Q: What surface of the target does the binder cover?

A: The binder, a nanobody, covers a mostly helical patch of a DUF305 domain-containing protein from Actinomycetes, where acidic side chains and glutamines surround a few nonpolar ones. All structures and binding effects here are predictions and may be mistaken.

Q: These are the sequences, each numbered sequentially rather than by an antibody scheme.

Target: MSTTFTVRRALSAGIAAFAALSIAACSDSGDEGGHDMDSMDSESESTEADFNDADVTFLQMMIPHHEQAVDMAELAQAQGADPEVIDLAGQIAAAQQPEIDEMTGLLEAWGEPTEMEGHEGMDMGGMATEEQMSELQAAQGVDFDKLFVELMIAHHEGAVTMAEEHHAEGQNADASVIADAVIETQTAEIATLQEIQARL

Starting binder: QVQLVESGGGLVQAGDSLRLSCAASGRDSDIGYMGWFRQAPGKERERVASILLRIDFIDYADSVKGRFTISRDNAKRTLYLQMNTLKPEDTAVYYCAAYVRGSGFYWGQGTQVTVSS

The predicted pose of the binder on its target:
């Protein structure tokens, strides 16, 4: 890192005292700087500086993943029997709903779709199937508690994996803060879920 | 804060029908779950029917399948319970319940349904 590079720039800019001719140079400056430099700068900077495809995929996949966790937590408020299951479900819903809103806001700000059409083949690990959701909704009491804890552990493990994969490939700072929160909070919740599971 | 108001209860004969309504009132709120529960004298409260609104999943207790149907009017934020072929064992106080995202779980005050033989 040498100051010599800065000197060369200053020299170029200053001696574009050709700038005195830059009335005509408006055209010349535009020709060289605008044409090639714009093309290269646009291609390399805008996409990589703000967010990349991994950031978008992470948010698009995590939103429906969180929405299902909230659905499961809603069922637990109505149909759970164990006070710790009901309380933890309330905490899960309270934590994940704001994260859904934040992830949606990021995608909207980026001009990206908030729904993930055509990506059904992608692995959103740990998601409950429609049959499992139907079984959970039909369950009550201790049977509900056991199934809820089993499904939510797998669900949380999938979210943590997705967030860890985002850290490997994403570049957006705001998405990274969300991924950090998912890992920290949901790892702690897995531990609590496992403690409950052991005594049910 | 959300208020749930049940209506439509009453005294009927076995074989009759009734329609219960549950209107959710209050500020704009994001309701994710609604359901009907009932409590007969001397018994624990039991789920009758419920819906997860995001995915439109509906479930009925076995004791009412084929006789009871829930439906909703999203514009009015109202859940209905159509109760057909009523039996004396359907006699209970019927409660509406809802989960409001960001706020919590709410119960109505209940409406009495009495089915005489």
């Amino acid at each position: 890192m040498s100051t010599t590079f800065t000197v060369r720039r200053a020299l170029s800019a200053g001696i574009a005292a050709f700038a005195a001719l830059s009335i005509a140079a408006c055209s010349d400056s535009g020709d060289e700087g605008g044409h090639d430099m714009d093309s290269m700068d646009s291609e390399s900077e805008s996409t990589e500086a703000d967010f990349n495809d991994a950031d978008v995929t992470f948010l698009q996949m995590m939103i429906p993943h969180h929405e299902q966790a909230v659905d499961m937590a809603e069922l637990a408020q109505a149909q759970g029997a164990d006070p710790e299951v009901i309380d933890l479900a309330g905490q899960i819903a309270a934590a994940q709903q704001p994260e859904i809103d934040e992830m949606t806001g990021l995608l909207e700000a980026w001009g990206e779709p908030t729904e993930m059409e055509g990506h059904e083949g992608m692995d959103m690990g740990g998601m409950a199937t429609e049959e499992q959701m139907s079984e959970l909704q039909a369950a009550q009491g201790v049977d509900f508690d056991k199934l809820f804890v089993e499904l939510m552990i797998a669900h949380h493990e999938g979210a943590v994996t997705m967030a860890e994969e985002h850290h490997a490939e994403g570049q957006n700072a705001d998405a990274s803060v969300i991924a950090d929160a998912v890992i920290e909070t949901q790892t702690a919740e897995i531990a609590t879920l496992q403690e409950i599971q052991a005594r049910l | 804060q959300v208020q749930l108001v049940e209506s439509g209860g009453g005294l009927v004969q076995a074989g009759d029908s009734l329609r219960l309504s549950c209107a959710a009132s209050g500020r704009d709120s994001d309701i994710g779950y609604m359901g009907w529960f009932r409590q007969a004298p001397g018994k624990e409260r039991e789920r009758v029917a419920s819906i997860l609104l995001r995915i439109d999943f509906i479930d009925y207790a076995d004791s009412v399948k084929g006789r009871f149907t829930i439906s909703r009017d999203n514009a009015k934020r109202t859940l209905y319970l159509q109760m057909n072929t009523l039996k004396p064992e359907d006699t209970a106080v019927y409660y509406c319940a809802a989960y409001v995202r960001g706020s919590g779980f709410y119960w109505g005050q209940g409406t009495q349904v009495t089915v005489s033989s």

Each candidate makes replacements in the parent, the best binder so far. Do Y33R, S50V and D59V together leave predicted affinity intact?

A: No, it drops sharply, and the binder sits differently. In CDR1, Tyr33 lies against target Leu75 and Ala78, whereas arginine pairs with Glu74 and hydrogen-bonds to Gln97. In CDR2, Val50 loses serine's hydrogen bonds to target Gln137, and Val59 trades Gln137 and Ala138 for Ala78. No single replacement can be blamed.

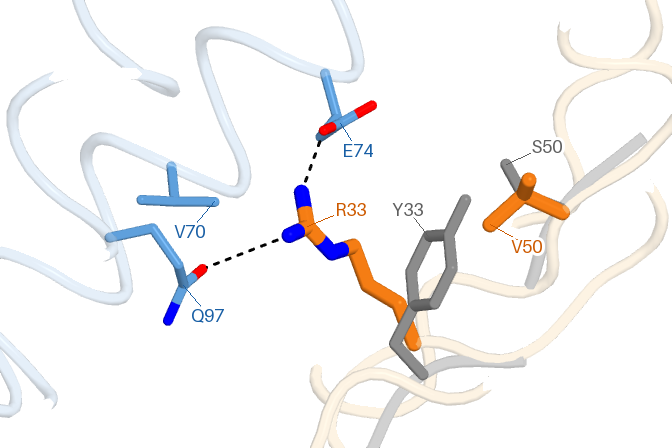
Y33R and S50V near target Val70, Glu74 and Gln97, with old side chains gray, new ones orange and target residues blue. These views use one predicted model apiece and draw its polar contacts as dashes; some don't hold up in repeat predictions, and the text doesn't count them.

Q: Is predicted binding increased, decreased or unchanged by Y99R?

A: Greatly decreased. Tyr99 in CDR3 rests against target Glu74 and Gln77, and with arginine no reliable placement emerges. The ring probably matters more than an opposite charge near Glu74.

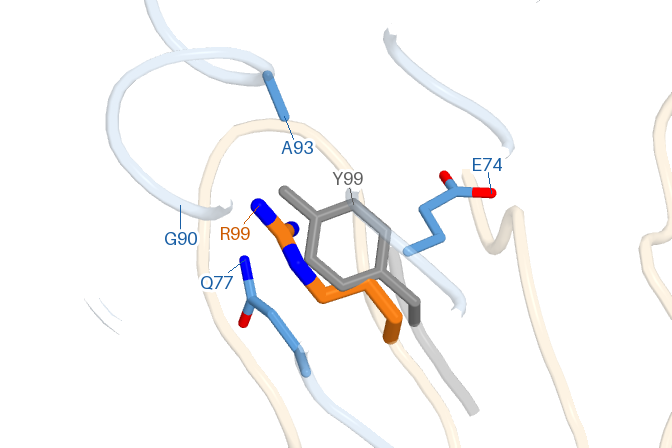
Y99R with target Glu74, Gln77 and Ala93.

Q: Would L52F make a stronger or weaker binder in the model?

A: Much weaker. Leu52 in CDR2 fits among target Asp71, Leu75 and Gln137. Phenylalanine, perhaps too bulky for that space, leaves the complex uncertain.

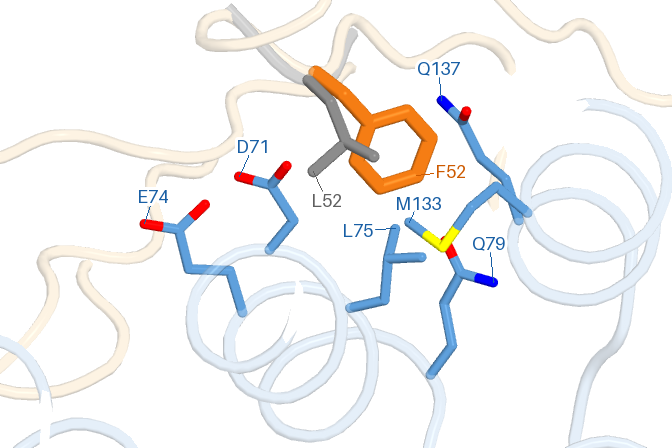
L52F with target Asp71, Leu75 and Gln137.

Q: Does S50R preserve the expected affinity?

A: No, it falls steeply, with no dependable binding position. A long, charged arginine may not fit where little Ser50 hydrogen-bonds to target Gln137.

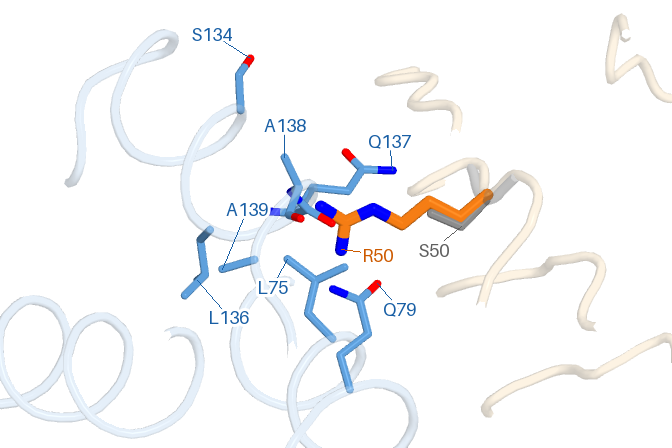
S50R with target Leu75, Gln79 and Gln137.

Q: How would you classify the computed effect of R54Y on binding?

A: A large decrease. Arg54 in CDR2 forms salt bridges with target Glu67 and Asp71. Neutral tyrosine cannot, which may be why the binder finds no clear seat.

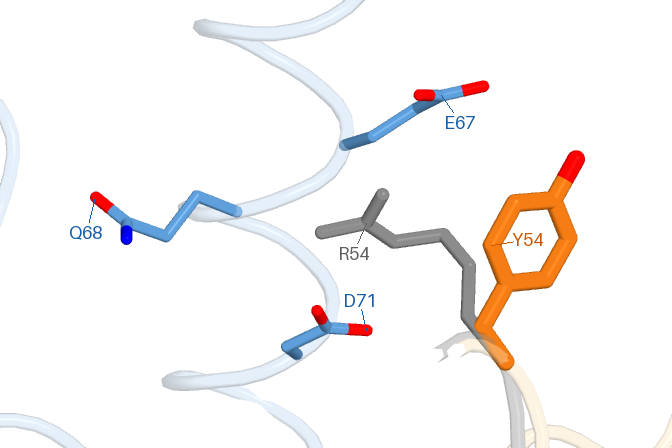
R54Y with target Glu67, Gln68 and Asp71.

Q: With R54Q, is the predicted binder stronger or weaker?

A: Far weaker, and its placement is unresolved. Glutamine is flexible and polar but uncharged, suggesting that the target's acidic pair needs more than a hydrogen-bond donor.

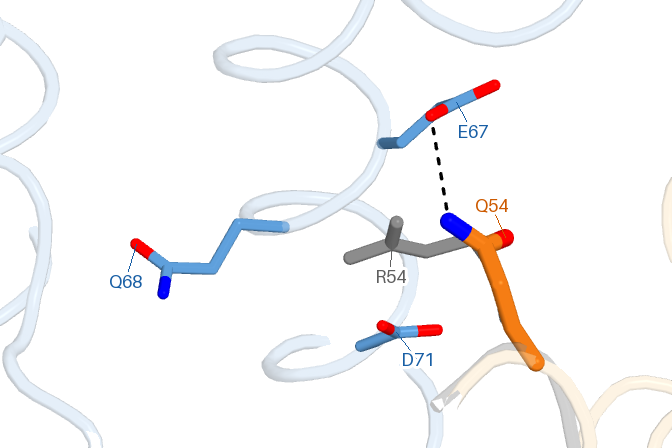
R54Q with target Glu67, Gln68 and Asp71.

Q: Does modelled affinity hold with I51E, R54G and I58H?

A: No, it plunges, and no credible complex emerges. Ile51 and Ile58 in CDR2 only graze target Gln137, while Gly54 gives up the salt bridges. That loss could suffice, though the effects cannot be separated.

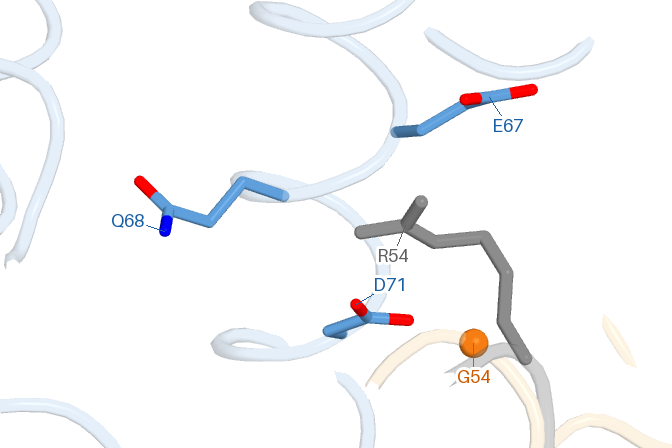
R54G with target Glu67, Gln68 and Asp71.

Q: Does S50F increase predicted binding, decrease it or leave it unchanged?

A: It decreases it greatly, leaving the docking uncertain. Phenylalanine lacks serine's hydroxyl for target Gln137 and, like arginine, probably needs too much room.

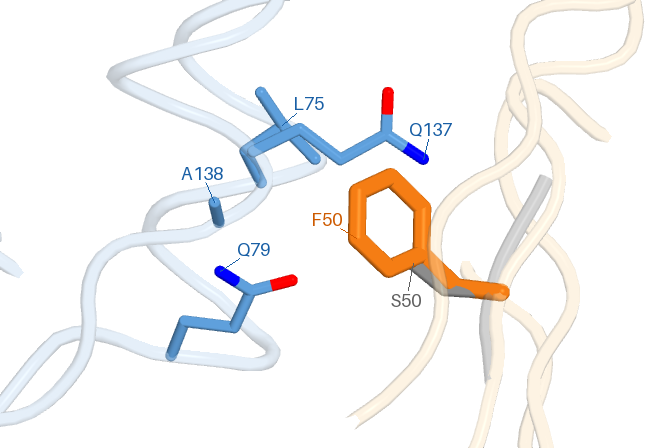
S50F with target Leu75, Gln79 and Gln137.

Q: Would you expect a stronger or weaker binder from Y33H?

A: A much weaker one, with no settled position. Histidine is smaller and more polar than tyrosine, so it may cover target Leu75 and Ala78 poorly.

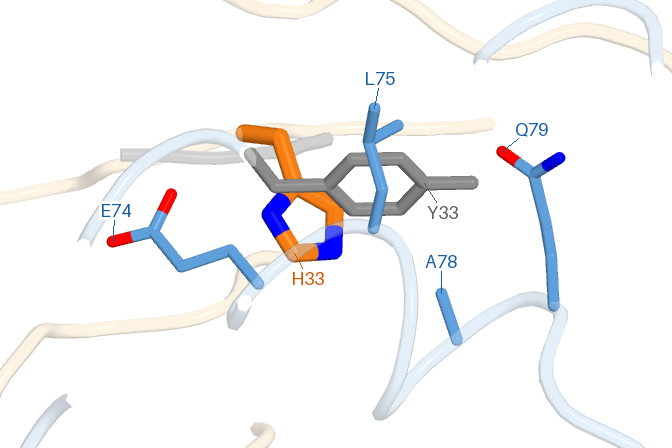
Y33H with target Leu75, Ala78 and Gln79.

Q: Do Y33D, I51L and I58F maintain the computed affinity?

A: No, it drops heavily, and the arrangement is unclear. Asp33 puts a charge where tyrosine meets target Leu75 and Ala78, near acidic Glu74. That seems unfavorable, but the two replacements near target Gln137 may contribute.

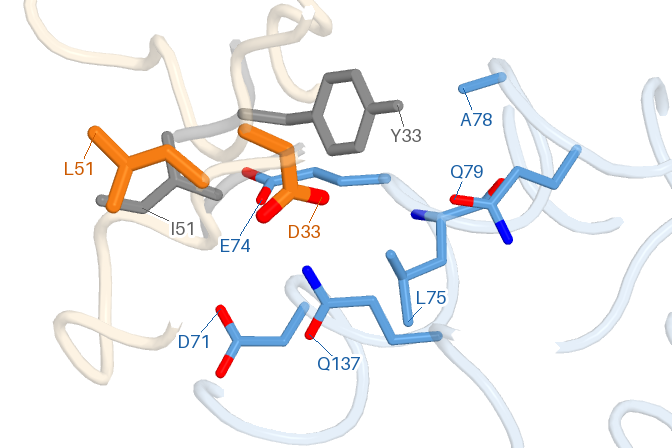
Y33D and I51L with target Glu74, Leu75, Ala78 and Gln137.

Q: How do you classify predicted binding after I58P?

A: Increased, so this candidate becomes the parent. Proline, like isoleucine, only brushes target Gln137. Binder Phe57 gains contact with target Ser134, while Leu52 loses Gln137. Proline may restrain the backbone favorably, but its own contacts do not explain the gain.

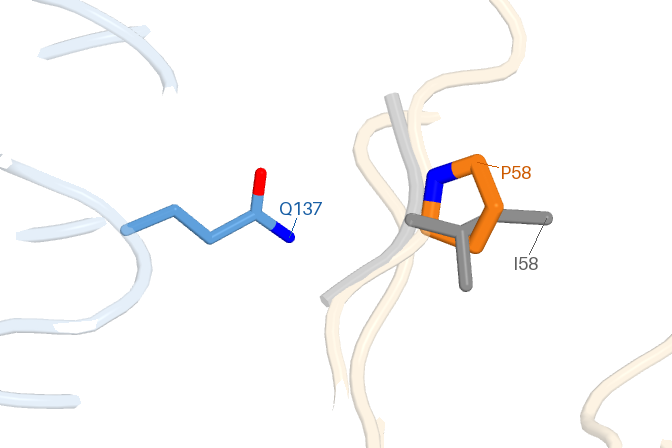
I58P with target Gln137.

Q: Does Y106N give a stronger or weaker binder in the prediction?

A: Much weaker. Tyr106 in CDR3 touches target Val7, outside the main patch, while asparagine holds no lasting contact. That peripheral loss hardly explains so large a drop.

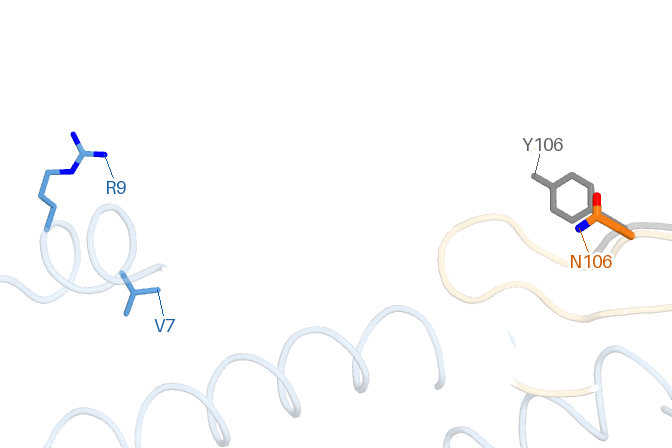
Y106N with target Val7 and Arg9.

Q: Is expected affinity intact after F105Y?

A: No, it falls a long way, with no trustworthy placement. Phe105 in CDR3 sits against target Gln77 and Ala78, where an added hydroxyl may be crowded or buried without a partner.

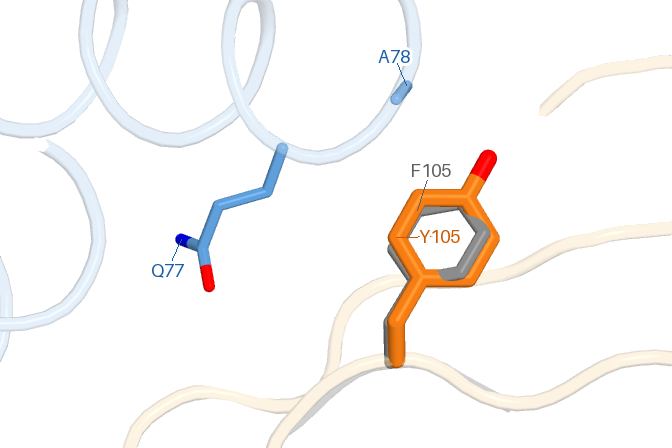
F105Y with target Gln77 and Ala78.

Q: Is modelled binding increased, decreased or unchanged with D59T?

A: Strongly decreased. Asp59 touches target Gln137 and Ala138, but threonine keeps only Gln137. Binder Leu52 regains Gln137, while Phe57 loses target Met133. Branching may fit poorly here, as with valine, though these small shifts leave the size of the drop unexplained.

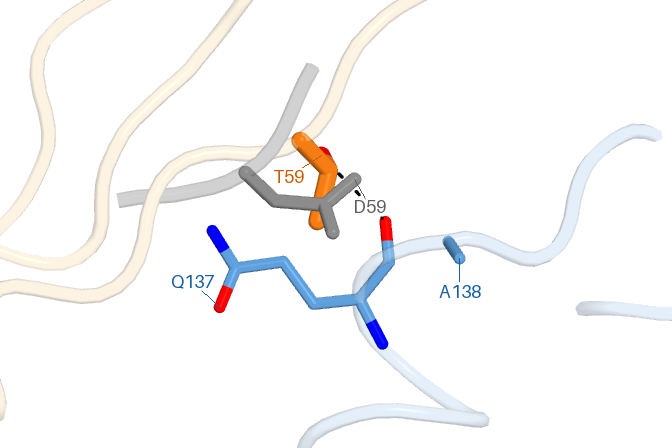
D59T with target Gln137 and Ala138.

Q: Would I55R, Y99F and G102N together make the predicted binder stronger or weaker?

A: Stronger, and all three pass into the new parent. Ile55 in CDR2 scarcely reaches target Asp71, whereas arginine lies along Met133 and hydrogen-bonds to Ser134 and Gln137. Phe99 keeps target Glu74 and Gln77 and adds Ala93. In CDR3, Asn102 meets target Gln97, where glycine has no stable contact.

The binder also shifts: its framework Arg47 gains a backbone hydrogen bond with target Gln140, while Ser50 loses a bond to Gln137 and Phe57 leaves Met133 and Ser134. The added contacts plausibly outweigh these losses, but the credit cannot be divided.

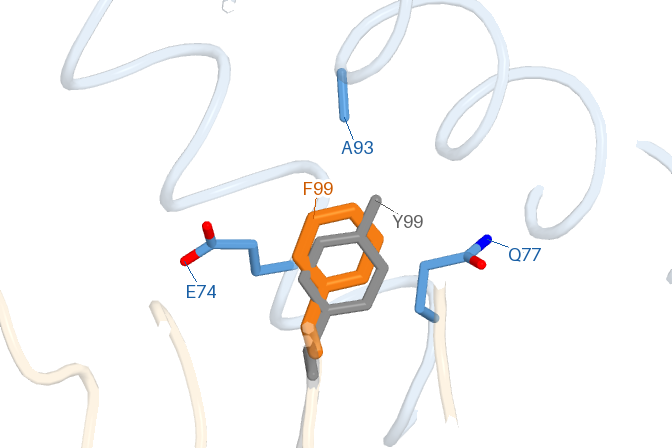
Y99F with target Glu74, Gln77 and Ala93.

Q: Do S50N, L52A and R55M leave computed affinity intact?

A: No, it drops, so the parent stays. Asn50 hydrogen-bonds to target Gln79 and Gln137, which serine now only skims. However, Ala52 gives up leucine's packing on target Asp71 and Leu75, and Met55 touches Met133 and Gln137 without arginine's hydrogen bonds. These losses may outweigh the new bonds.

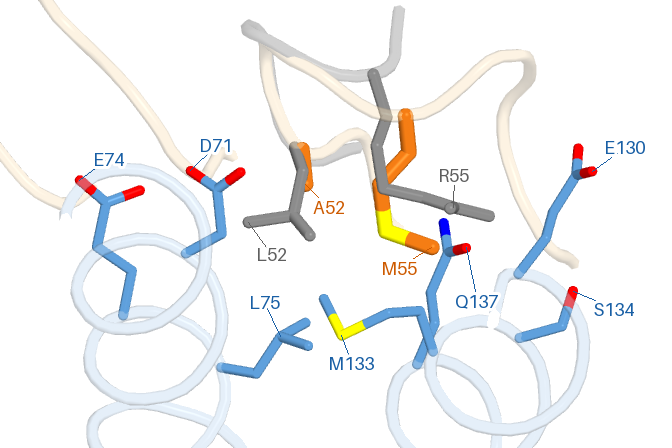
R55M and L52A with target Asp71, Leu75, Met133 and Gln137.

Q: How would you classify the predicted effect of Y33L, L52N and N102Q on binding?

A: A large decrease, with no convincing complex. Leu33 cannot make the hydrogen bond that Tyr33 now offers target Gln79, Asn52 is a polar substitute beside Leu75, and Gln102 lengthens the side chain at Gln97. Any of these could contribute.

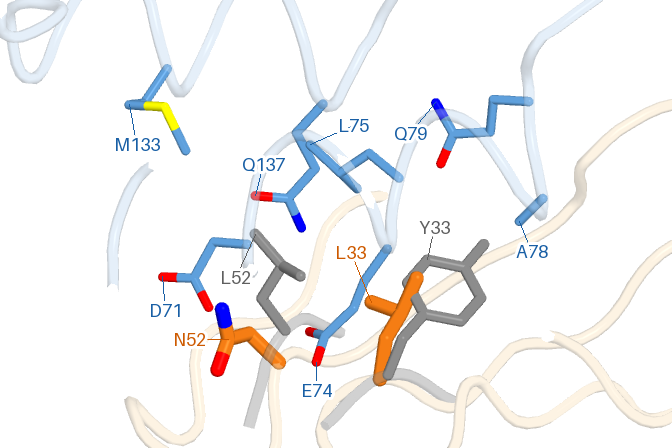
L52N and Y33L with target Asp71, Leu75, Ala78 and Gln79.

Q: Is the modelled binder stronger or weaker with F105I?

A: Stronger, and the replacement is kept. Isoleucine retains target Gln77 but releases Ala78. Binder Arg47 gains target Ala138 and Ser50 bonds to Gln79, although Arg101 loses its salt bridge to Asp71. Given the tyrosine result, less bulk here may let the binder settle better.

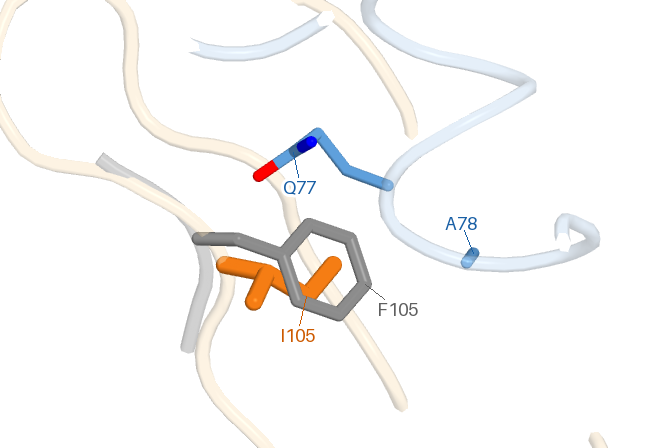
F105I with target Gln77 and Ala78.

Q: Which design is best overall?

A: The one carrying I55R, I58P, Y99F, G102N and F105I. It is predicted to bind far better than the start, with a confidently modelled interface.

Its sequence is: QVQLVESGGGLVQAGDSLRLSCAASGRDSDIGYMGWFRQAPGKERERVASILLRRDFPDYADSVKGRFTISRDNAKRTLYLQMNTLKPEDTAVYYCAAFVRNSGIYWGQGTQVTVSS

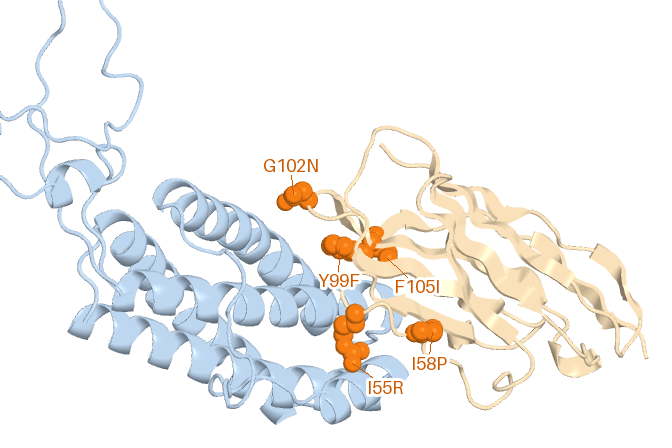
The final complex, with the target pale blue, the binder pale orange and side chains that differ from the start as orange spheres.

Q: What does this target want from a binder?

A: The predictions favor positive charges facing its acids: binder Arg54 at Glu67 and Asp71, Arg101 at Glu74, and Arg55 at Glu130. Target Leu75 and Ala78 suit a close cover from binder Tyr33 and Leu52, with framework Phe37 and Trp107 also on Ala78. Target Gln79 takes hydrogen bonds from binder Tyr33 and a small, polar Ser50, while Gln137 bonds with Ser50, Arg55 and Phe57.

Elsewhere on the binder, they favor a ring at 99 and a compact nonpolar side chain at 105, both against target Gln77, along with proline at 58, aspartate at 59 and tyrosine at 106. They disfavor neutralizing 54, adding bulk at 50, 52 or 105, and replacing the rings at 33 or 99 with charged side chains.